Side-chain swaps in a minibinder against a TorD family chaperone

The surface this binder covered was a patchwork of helices and loops, with a valine-glycine-proline stretch, a neighbouring tyrosine and several charged side chains. It belonged to a cytoplasmic TorD family chaperone from Chrysiogenaceae. All structures and outcomes here were computed predictions, plausible but never checked by measurement.

Target sequence: MLRRKLFYMGDSHVEIFEYAQYEAQRANGFKLLAALFYEPEKELFTSEKIFAQLTEIVKKVCPDELKFFTALEPALQKYHDQELLVEYAQLFVGPAELIAPPYGSVYLDEERQLMGDSTLEVIKIYRENGLSIDGSFKDAPDHIVAELEFMYYLLFQEAQYLQINDLQKAQNISLTQQMFLDNFLLPWLKPFCENILNGTDNEFYCALAKALRAYAESTHWTKQSPFE

Starting 84-residue binder: MRRLYRFRLRRRDRRRVYYDGELYYMYQVQYRGRFYKVFFLLDGDDDDDRRRYTVYIVDVRTQRRRRFIVYLDDDDFEFEALLD

Predicted starting complex, target first:
């Protein structure tokens, strides 16, 4: 067993190995939340034990927010699959006006207008991090699922670099995920989640909006980070 | 200002969307750096070779929606639309 280098910062002491595990769990939370924004399939969600996994992650990374995650499965069980599909289309797909368009540019570009197309900025960030947009991506790159999966990708890579003690690469990725979260995800999560909460009575999607916002906001700043 | 867009859509790339009691076929397309959703609702009889569709084209970034009536065959969809 190789010893991990301890990194001390500010008023807190953080073991690199423990921080790597924290970031790996945080990454998995984003992946599982992304899965819940795909077209709903109750049997798949329950057979994959998504809600139990999320609950275990939240206990470790943001325990104060646990109530928002334990509400998810009971709320889902109140609806038939067809009811969820109809609501999903009204919220996120179309063809009518969407209740909560799940694209960052809908919210970000309305206020930043002109040459600053935030979709193009997201594409550029993905390319700078080794991801191609023309191979496997079927929706716009700033779709909530794509951005949550990108957070998973960055945090998982950070955890891997921490585990091999490559602190320079880990720090570079940590700065990238913070920049992306602060500038291309969090700023539109508020109005996105508010549109869900104000626009539907569906208890599952309302609970999901609350859980998503709580997760992204509460894991945004951590005292355990070695890179302050 | 409107621009003429040409769409070439393949049956294999469609997704089914149920909305308001109707089945739509949806395509996700990229054109000149913009992302669109294109929804097809079969809404009329035709002769054996063509069917009538109500088509909604939605610009993903602006959420601007345009409605068209098109007549297409069942294999692959190719049509033109004025957008913006």
């Amino acid at each position: 067993m190789l010893r991990r280098k301890l990194f001390y910062m500010g008023d807190s002491h953080v073991e690199i190995f423990e921080y790597a595990q924290y970031e790996a769990q945080r990454a998995n939370g984003f992946k599982l939340l992304a899965a819940l924004f795909y077209e709903p399939e109750k049997e798949l969600f329950t057979s994959e034990k998504i809600f139990a996994q999320l609950t275990e992650i939240v206990k470790k990374v943001c325990p104060d927010e646990l109530k928002f995650f334990t509400a998810l499965e009971p709320a889902l069980q109140k609806y038939h699959d067809q009811e969820l599909l109809v609501e999903y289309a009204q919220l996120f797909v179309g063809p009518a006006e969407l209740i909560a368009p799940p694209y960052g540019s809908v919210y970000l570009d309305e206020e930043r207008q002109l040459m600053g197309d935030s979709t193009l900025e997201v594409i550029k960030i993905y390319r700078e991090n080794g991801l191609s947009i023309d191979g496997s991506f079927k929706d716009a790159p700033d779709h909530i699922v794509a951005e949550l999966e990108f957070m998973y990708y960055l945090l998982f890579q950070e955890a891997q670099y921490l585990q091999i003690n490559d602190l320079q690469k880990a720090q570079n990725i940590s700065l990238t995920q913070q920049m992306f979260l602060d500038n291309f995800l969090l700023p539109w999560l508020k109005p996105f989640c508010e549109n869900i909460l104000n626009g539907t009575d569906n208890e599952f999607y309302c609970a999901l909006a609350k859980a998503l916002r709580a997760y992204a906001e509460s894991t945004h700043w951590t005292k355990q980070s070695p890179f302050e | 200002m409107r621009r003429l867009y040409r769409f070439r859509l393949r049956r294999r790339d469609r997704r089914r969307v149920y909305y308001d009691g109707e089945l739509y076929y949806m395509y996700q397309v990229q054109y000149r750096g913009r992302f669109y959703k294109v929804f097809f609702l079969l809404d009329g009889d035709d002769d054996d070779d063509r069917r009538r569709y109500t088509v909604y084209i939605v610009d993903v970034r602006t959420q601007r929606r345009r409605r068209f009536i098109v007549y297409l065959d069942d294999d692959d969809f190719e049509f033109e639309a004025l957008l913006d």

Each trial made swaps in the working design, meaning the best binder so far.

Trial 1. The predicted verdict on leucine in place of Tyr18 and isoleucine in place of Phe39 was reduced binding. On strand 4, Phe39 had lain against target Val93, Gly94 and Pro95, whereas isoleucine reached only Pro95. Position 18 lost merely glancing contacts, so the missing Phe39 ring seemed the likelier cause.

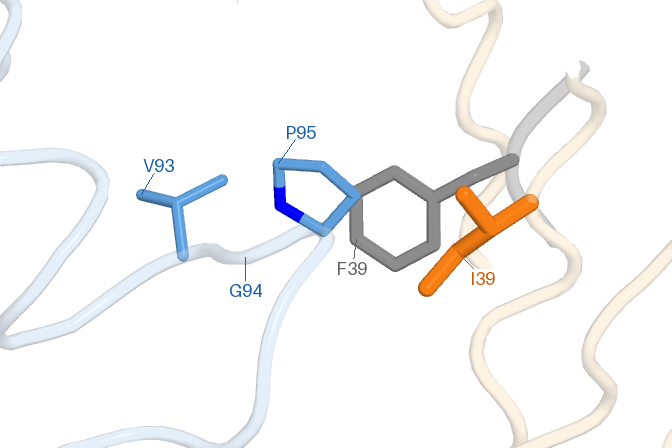
Isoleucine (orange) in place of Phe39 (gray), with target Val93, Gly94 and Pro95 (blue). Here and below, any dashes link polar atoms that lie close in one sampled model; the text follows the consensus of the predictions, so the two can differ.

Trial 2. Honestly, methionine in place of Tyr18 with leucine in place of Tyr56 looked like a wash in the prediction. Position 18 still only grazed the target. On strand 5, leucine kept the contact with target Pro95, suggesting that this spot did not require a ring.

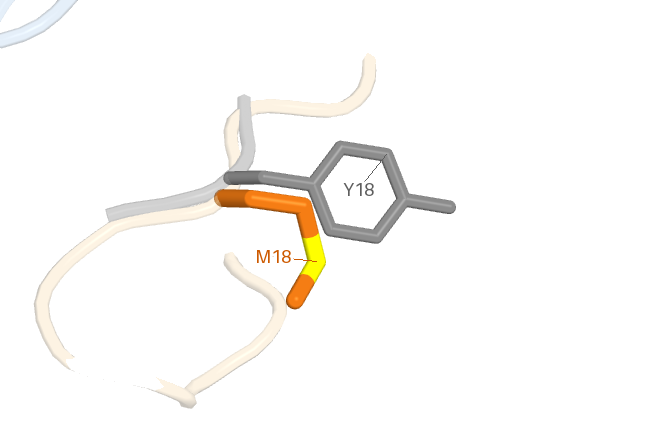
Methionine in place of Tyr18, with no target residue close enough to draw.

Trial 3. Isoleucine in place of Tyr18, valine in place of Gln28 and glutamate in place of Leu82 went down as a predicted improvement on the working design. On strand 3, Val28 stayed against target Lys138 and Asp139 but gave up a hydrogen bond to the latter. Binder Arg15 left target Glu39 to form a salt bridge with Asp139 and a hydrogen bond to the Lys138 backbone, perhaps a better use of its charge. Ile18 and Glu82 made little or no contact, though no swap was tested alone. All three were carried forward.

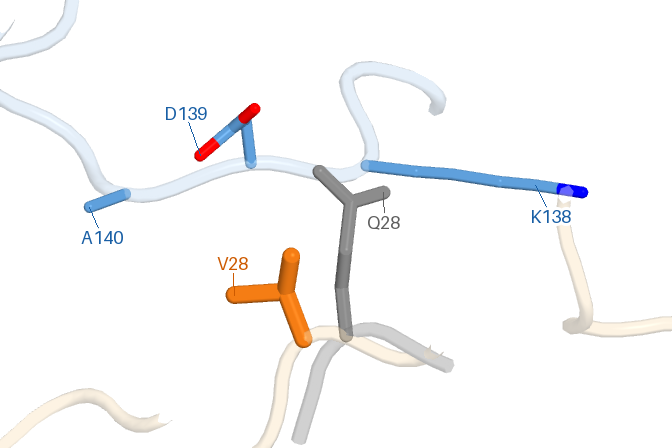
Valine in place of Gln28, with target Lys138, Asp139 and Ala140.

Trial 4. Phenylalanine in place of both Tyr19 and Tyr24, plus alanine in place of Phe35, raised a flag for a possible loss of predicted affinity. Both new rings kept the tyrosines' contacts. On strand 4, however, Phe35 had covered target Thr119, Ile123, Ala140 and Pro141, and alanine met only Ala140. Uncovering that largely nonpolar patch probably did the damage.

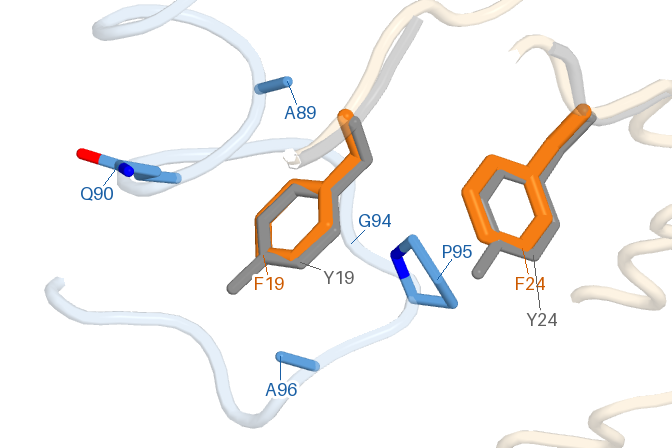
Phenylalanine in place of Tyr19 and Tyr24, with target Ala89, Gln90, Gly94, Pro95 and Ala96.

Trial 5. For isoleucine in place of Phe39 and arginine in place of Gln63, the computed verdict was weaker binding. On strand 6, Arg63 left target Val106 but gained a salt bridge to Glu97 and a hydrogen bond to the Leu98 backbone. These apparently could not offset Ile39 again losing target Val93 and Gly94, and binder Arg15 losing its polar links.

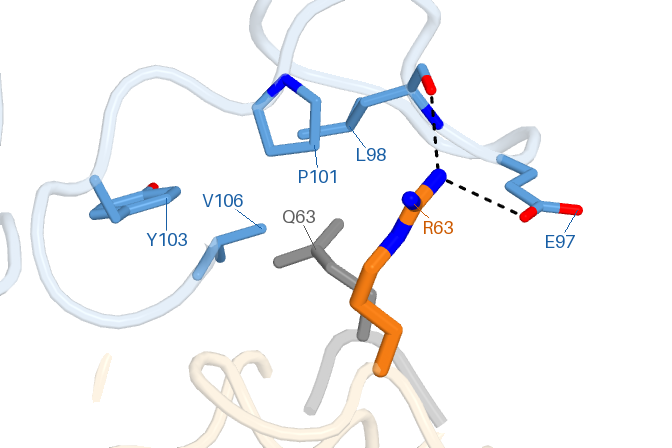
Arginine in place of Gln63, with target Glu97, Leu98, Pro101 and Val106.

Trial 6. Aspartate in place of Arg12 with tyrosine in place of Met26 honestly looked like an improvement in the model. On strand 3, Tyr26 rested on target Val93 as methionine had. Loop position 12 stopped brushing target Lys138, and binder Val17 picked up target Ala89. Less charge repulsion or a broader cover for Val93 might have helped, but the contacts did not settle it. Both swaps were kept.

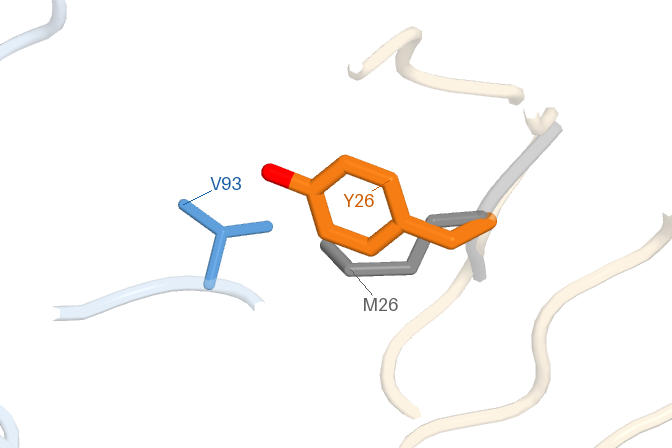
Tyrosine in place of Met26, with target Val93.

Trial 7. Phenylalanine in place of Asp13, valine in place of Arg15 and asparagine in place of Arg61 registered as a large predicted regression from the working design. Each removed salt bridges: Asp13 to target Lys138, Arg15 to target Asp139, and Arg61 to target Asp109 and Asp117. In its loop, Asn61 hydrogen-bonded to target Ser105 and Asp109, but a neutral amide was probably poor compensation for so much charge pairing.

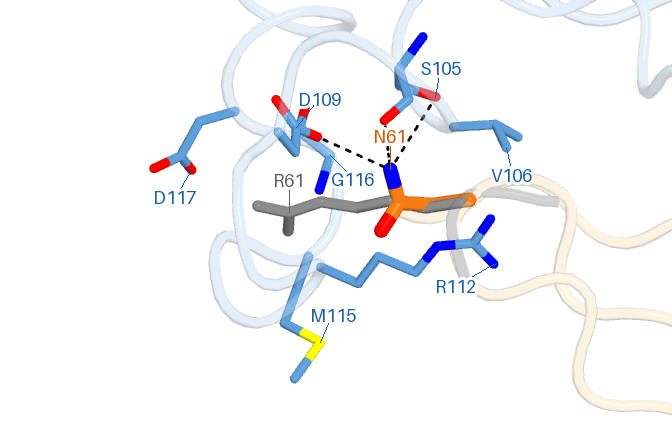
Asparagine in place of Arg61, with target Ser105, Asp109 and Asp117.

Trial 8. The flag on serine in place of Tyr19, valine in place of Lys37 and threonine in place of Phe39 was a possible large drop in modelled affinity. On strand 2, Tyr19 had spanned target Gln90 and Gly94 through Ala96, while serine only skimmed the area. Val37 lost lysine's hydrogen bonds to the backbone of target Phe92 and Val93, and Thr39 retained only target Pro95. The shorter side chains together likely left this stretch poorly covered.

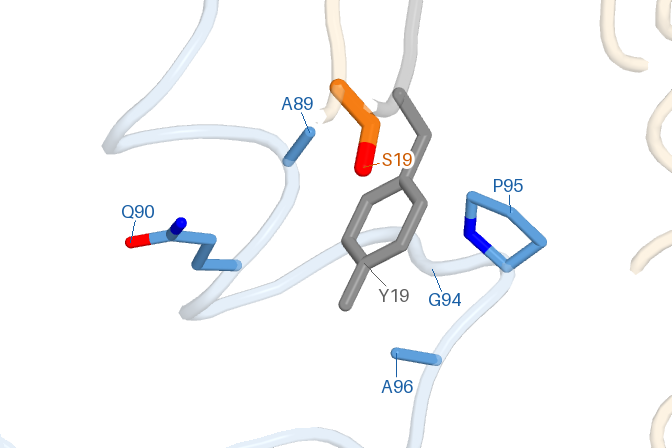
Serine in place of Tyr19, with target Ala89, Gln90, Gly94, Pro95 and Ala96.

Trial 9. The verdict on leucine in place of Val28 and phenylalanine in place of Lys37 was reduced predicted binding. Leu28 still met target Asp139, and Phe37 still met target Tyr103. A phenyl ring cannot donate lysine's hydrogen bonds to backbone carbonyls, however, and losing those at target Phe92 and Val93 was the probable cost.

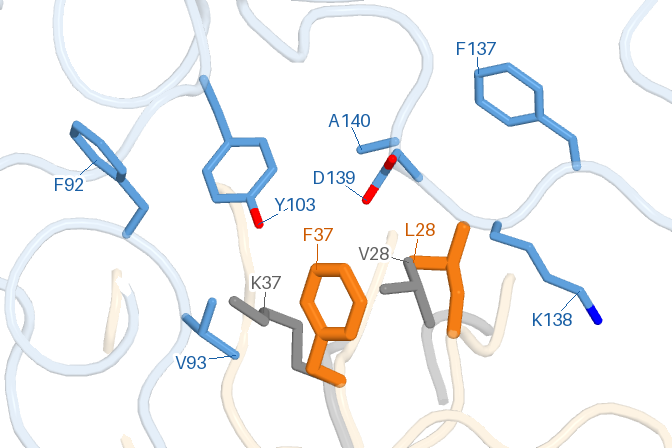
Phenylalanine in place of Lys37 and leucine in place of Val28, with target Phe92, Val93, Tyr103 and Asp139.

Trial 10. Frankly, leucine in place of Arg50 with glutamate in place of Arg67 looked like a wash as modelled. Neither loop position 50 nor position 67 on strand 6 had a lasting target contact before or after, which presumably made their charges dispensable.

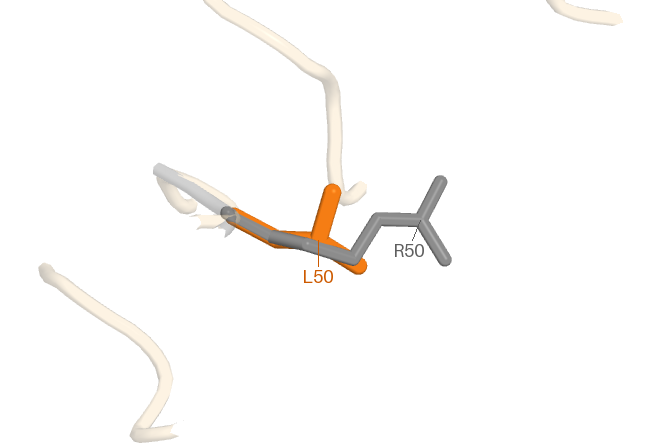
Leucine in place of Arg50, with no target residue near enough to show.

Trial 11. Leucine in place of Phe35 and isoleucine in place of Val60 went down as a computed regression from the working design. Leu35 held target Ala140 but let go of Thr119, Ile123 and Pro141. Loop residue Ile60 kept target Tyr103 and added Ala140. As with alanine, nonpolar character at position 35 seemed insufficient without a ring's reach.

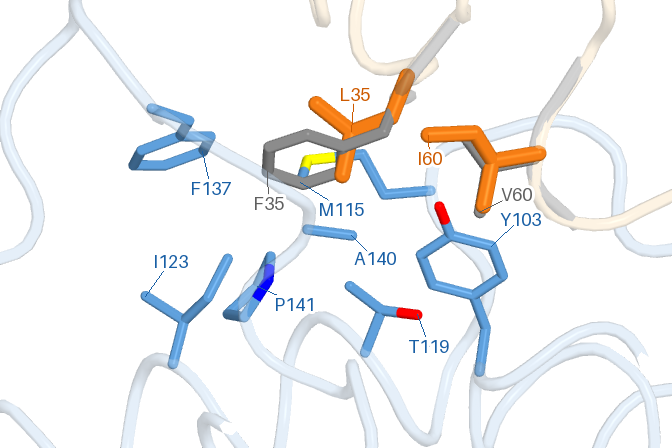
Leucine in place of Phe35 and isoleucine in place of Val60, with target Tyr103, Thr119, Ile123, Ala140 and Pro141.

Trial 12. Glutamate in place of Asp12 and tryptophan in place of Phe35 were flagged as possibly making no difference to predicted affinity. Position 12 stayed clear of the target. Trp35 lost target Ile123 but kept Thr119, Ala140 and Pro141, so another aromatic apparently covered enough of the patch.

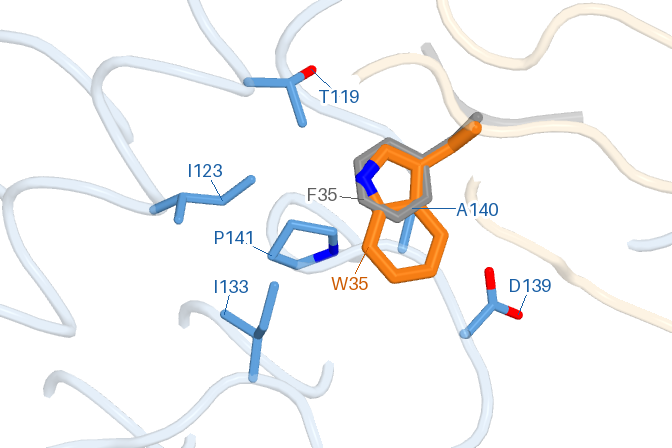
Tryptophan in place of Phe35, with target Thr119, Ile123, Ala140 and Pro141.

Trial 13. The modelled verdict on isoleucine in place of Val60 and valine in place of Ala81 was essentially unchanged binding. Ile60 sat against target Tyr103 as valine had, and position 81 on strand 7 remained outside the interface. That pointed to Leu35 as the trouble in trial 11.

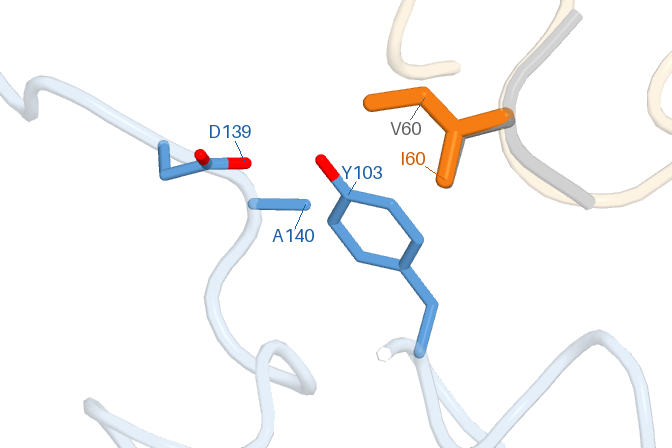
Isoleucine in place of Val60, with target Tyr103, Asp139 and Ala140.

Trial 14. Leucine in place of Arg50, isoleucine in place of Val60 and glutamate in place of Arg67 honestly looked like a predicted wash. Ile60 preserved the contact with target Tyr103, and the other two formed none. Combining tolerated swaps revealed no hidden benefit.

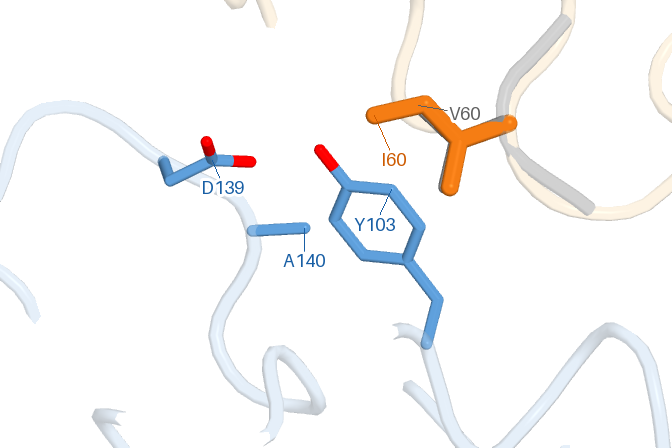
Isoleucine in place of Val60, beside target Tyr103, Asp139 and Ala140.

Trial 15. Tyrosine in place of both Arg34 and Val60 came in as a large predicted regression from the working design. On strand 4, Tyr34 gained target Met115, while Tyr60 added hydrogen bonds to target Ser105 and Thr119. Yet binder Tyr56, Arg61 and Gln63 lost their packing against target Pro95, Asp109 and Pro101, respectively. The new rings may have displaced the surrounding interface, though neither could be blamed alone.

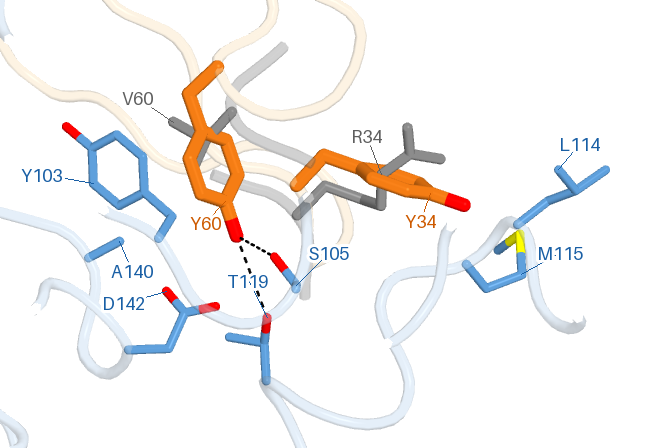
Tyrosine in place of Val60 and Arg34, with target Tyr103, Ser105, Met115 and Thr119.

The best design overall came from trial 6 and carried Asp12, Ile18, Tyr26, Val28 and Glu82. It was predicted to bind better than the start, with a confidently modelled interface.

Final sequence: MRRLYRFRLRRDDRRRVIYDGELYYYYVVQYRGRFYKVFFLLDGDDDDDRRRYTVYIVDVRTQRRRRFIVYLDDDDFEFEAELD

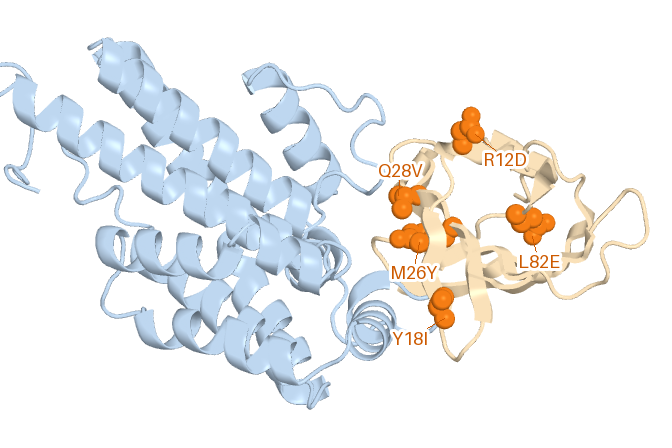
The final complex, with the target pale blue, the binder pale orange and side chains that differ from the start as orange spheres.

The predictions favored aromatic rings at binder positions 19 and 39 over the target stretch around Pro95, and phenylalanine or tryptophan at 35 over target Thr119, Ala140 and Pro141. They favored binder Lys37 for backbone hydrogen bonds, and valine or isoleucine at 60 against target Tyr103. Complementary charges also appeared to matter, with binder Asp13 and Arg15 facing target Lys138 and Asp139, and binder Arg61 facing target Asp109 and Asp117. Binder Tyr26 and Val28 belonged to winning combinations, without individual proof. The things to avoid were trading the rings at 35 and 39 for smaller side chains, stripping out the charged anchors and, probably, crowding position 60.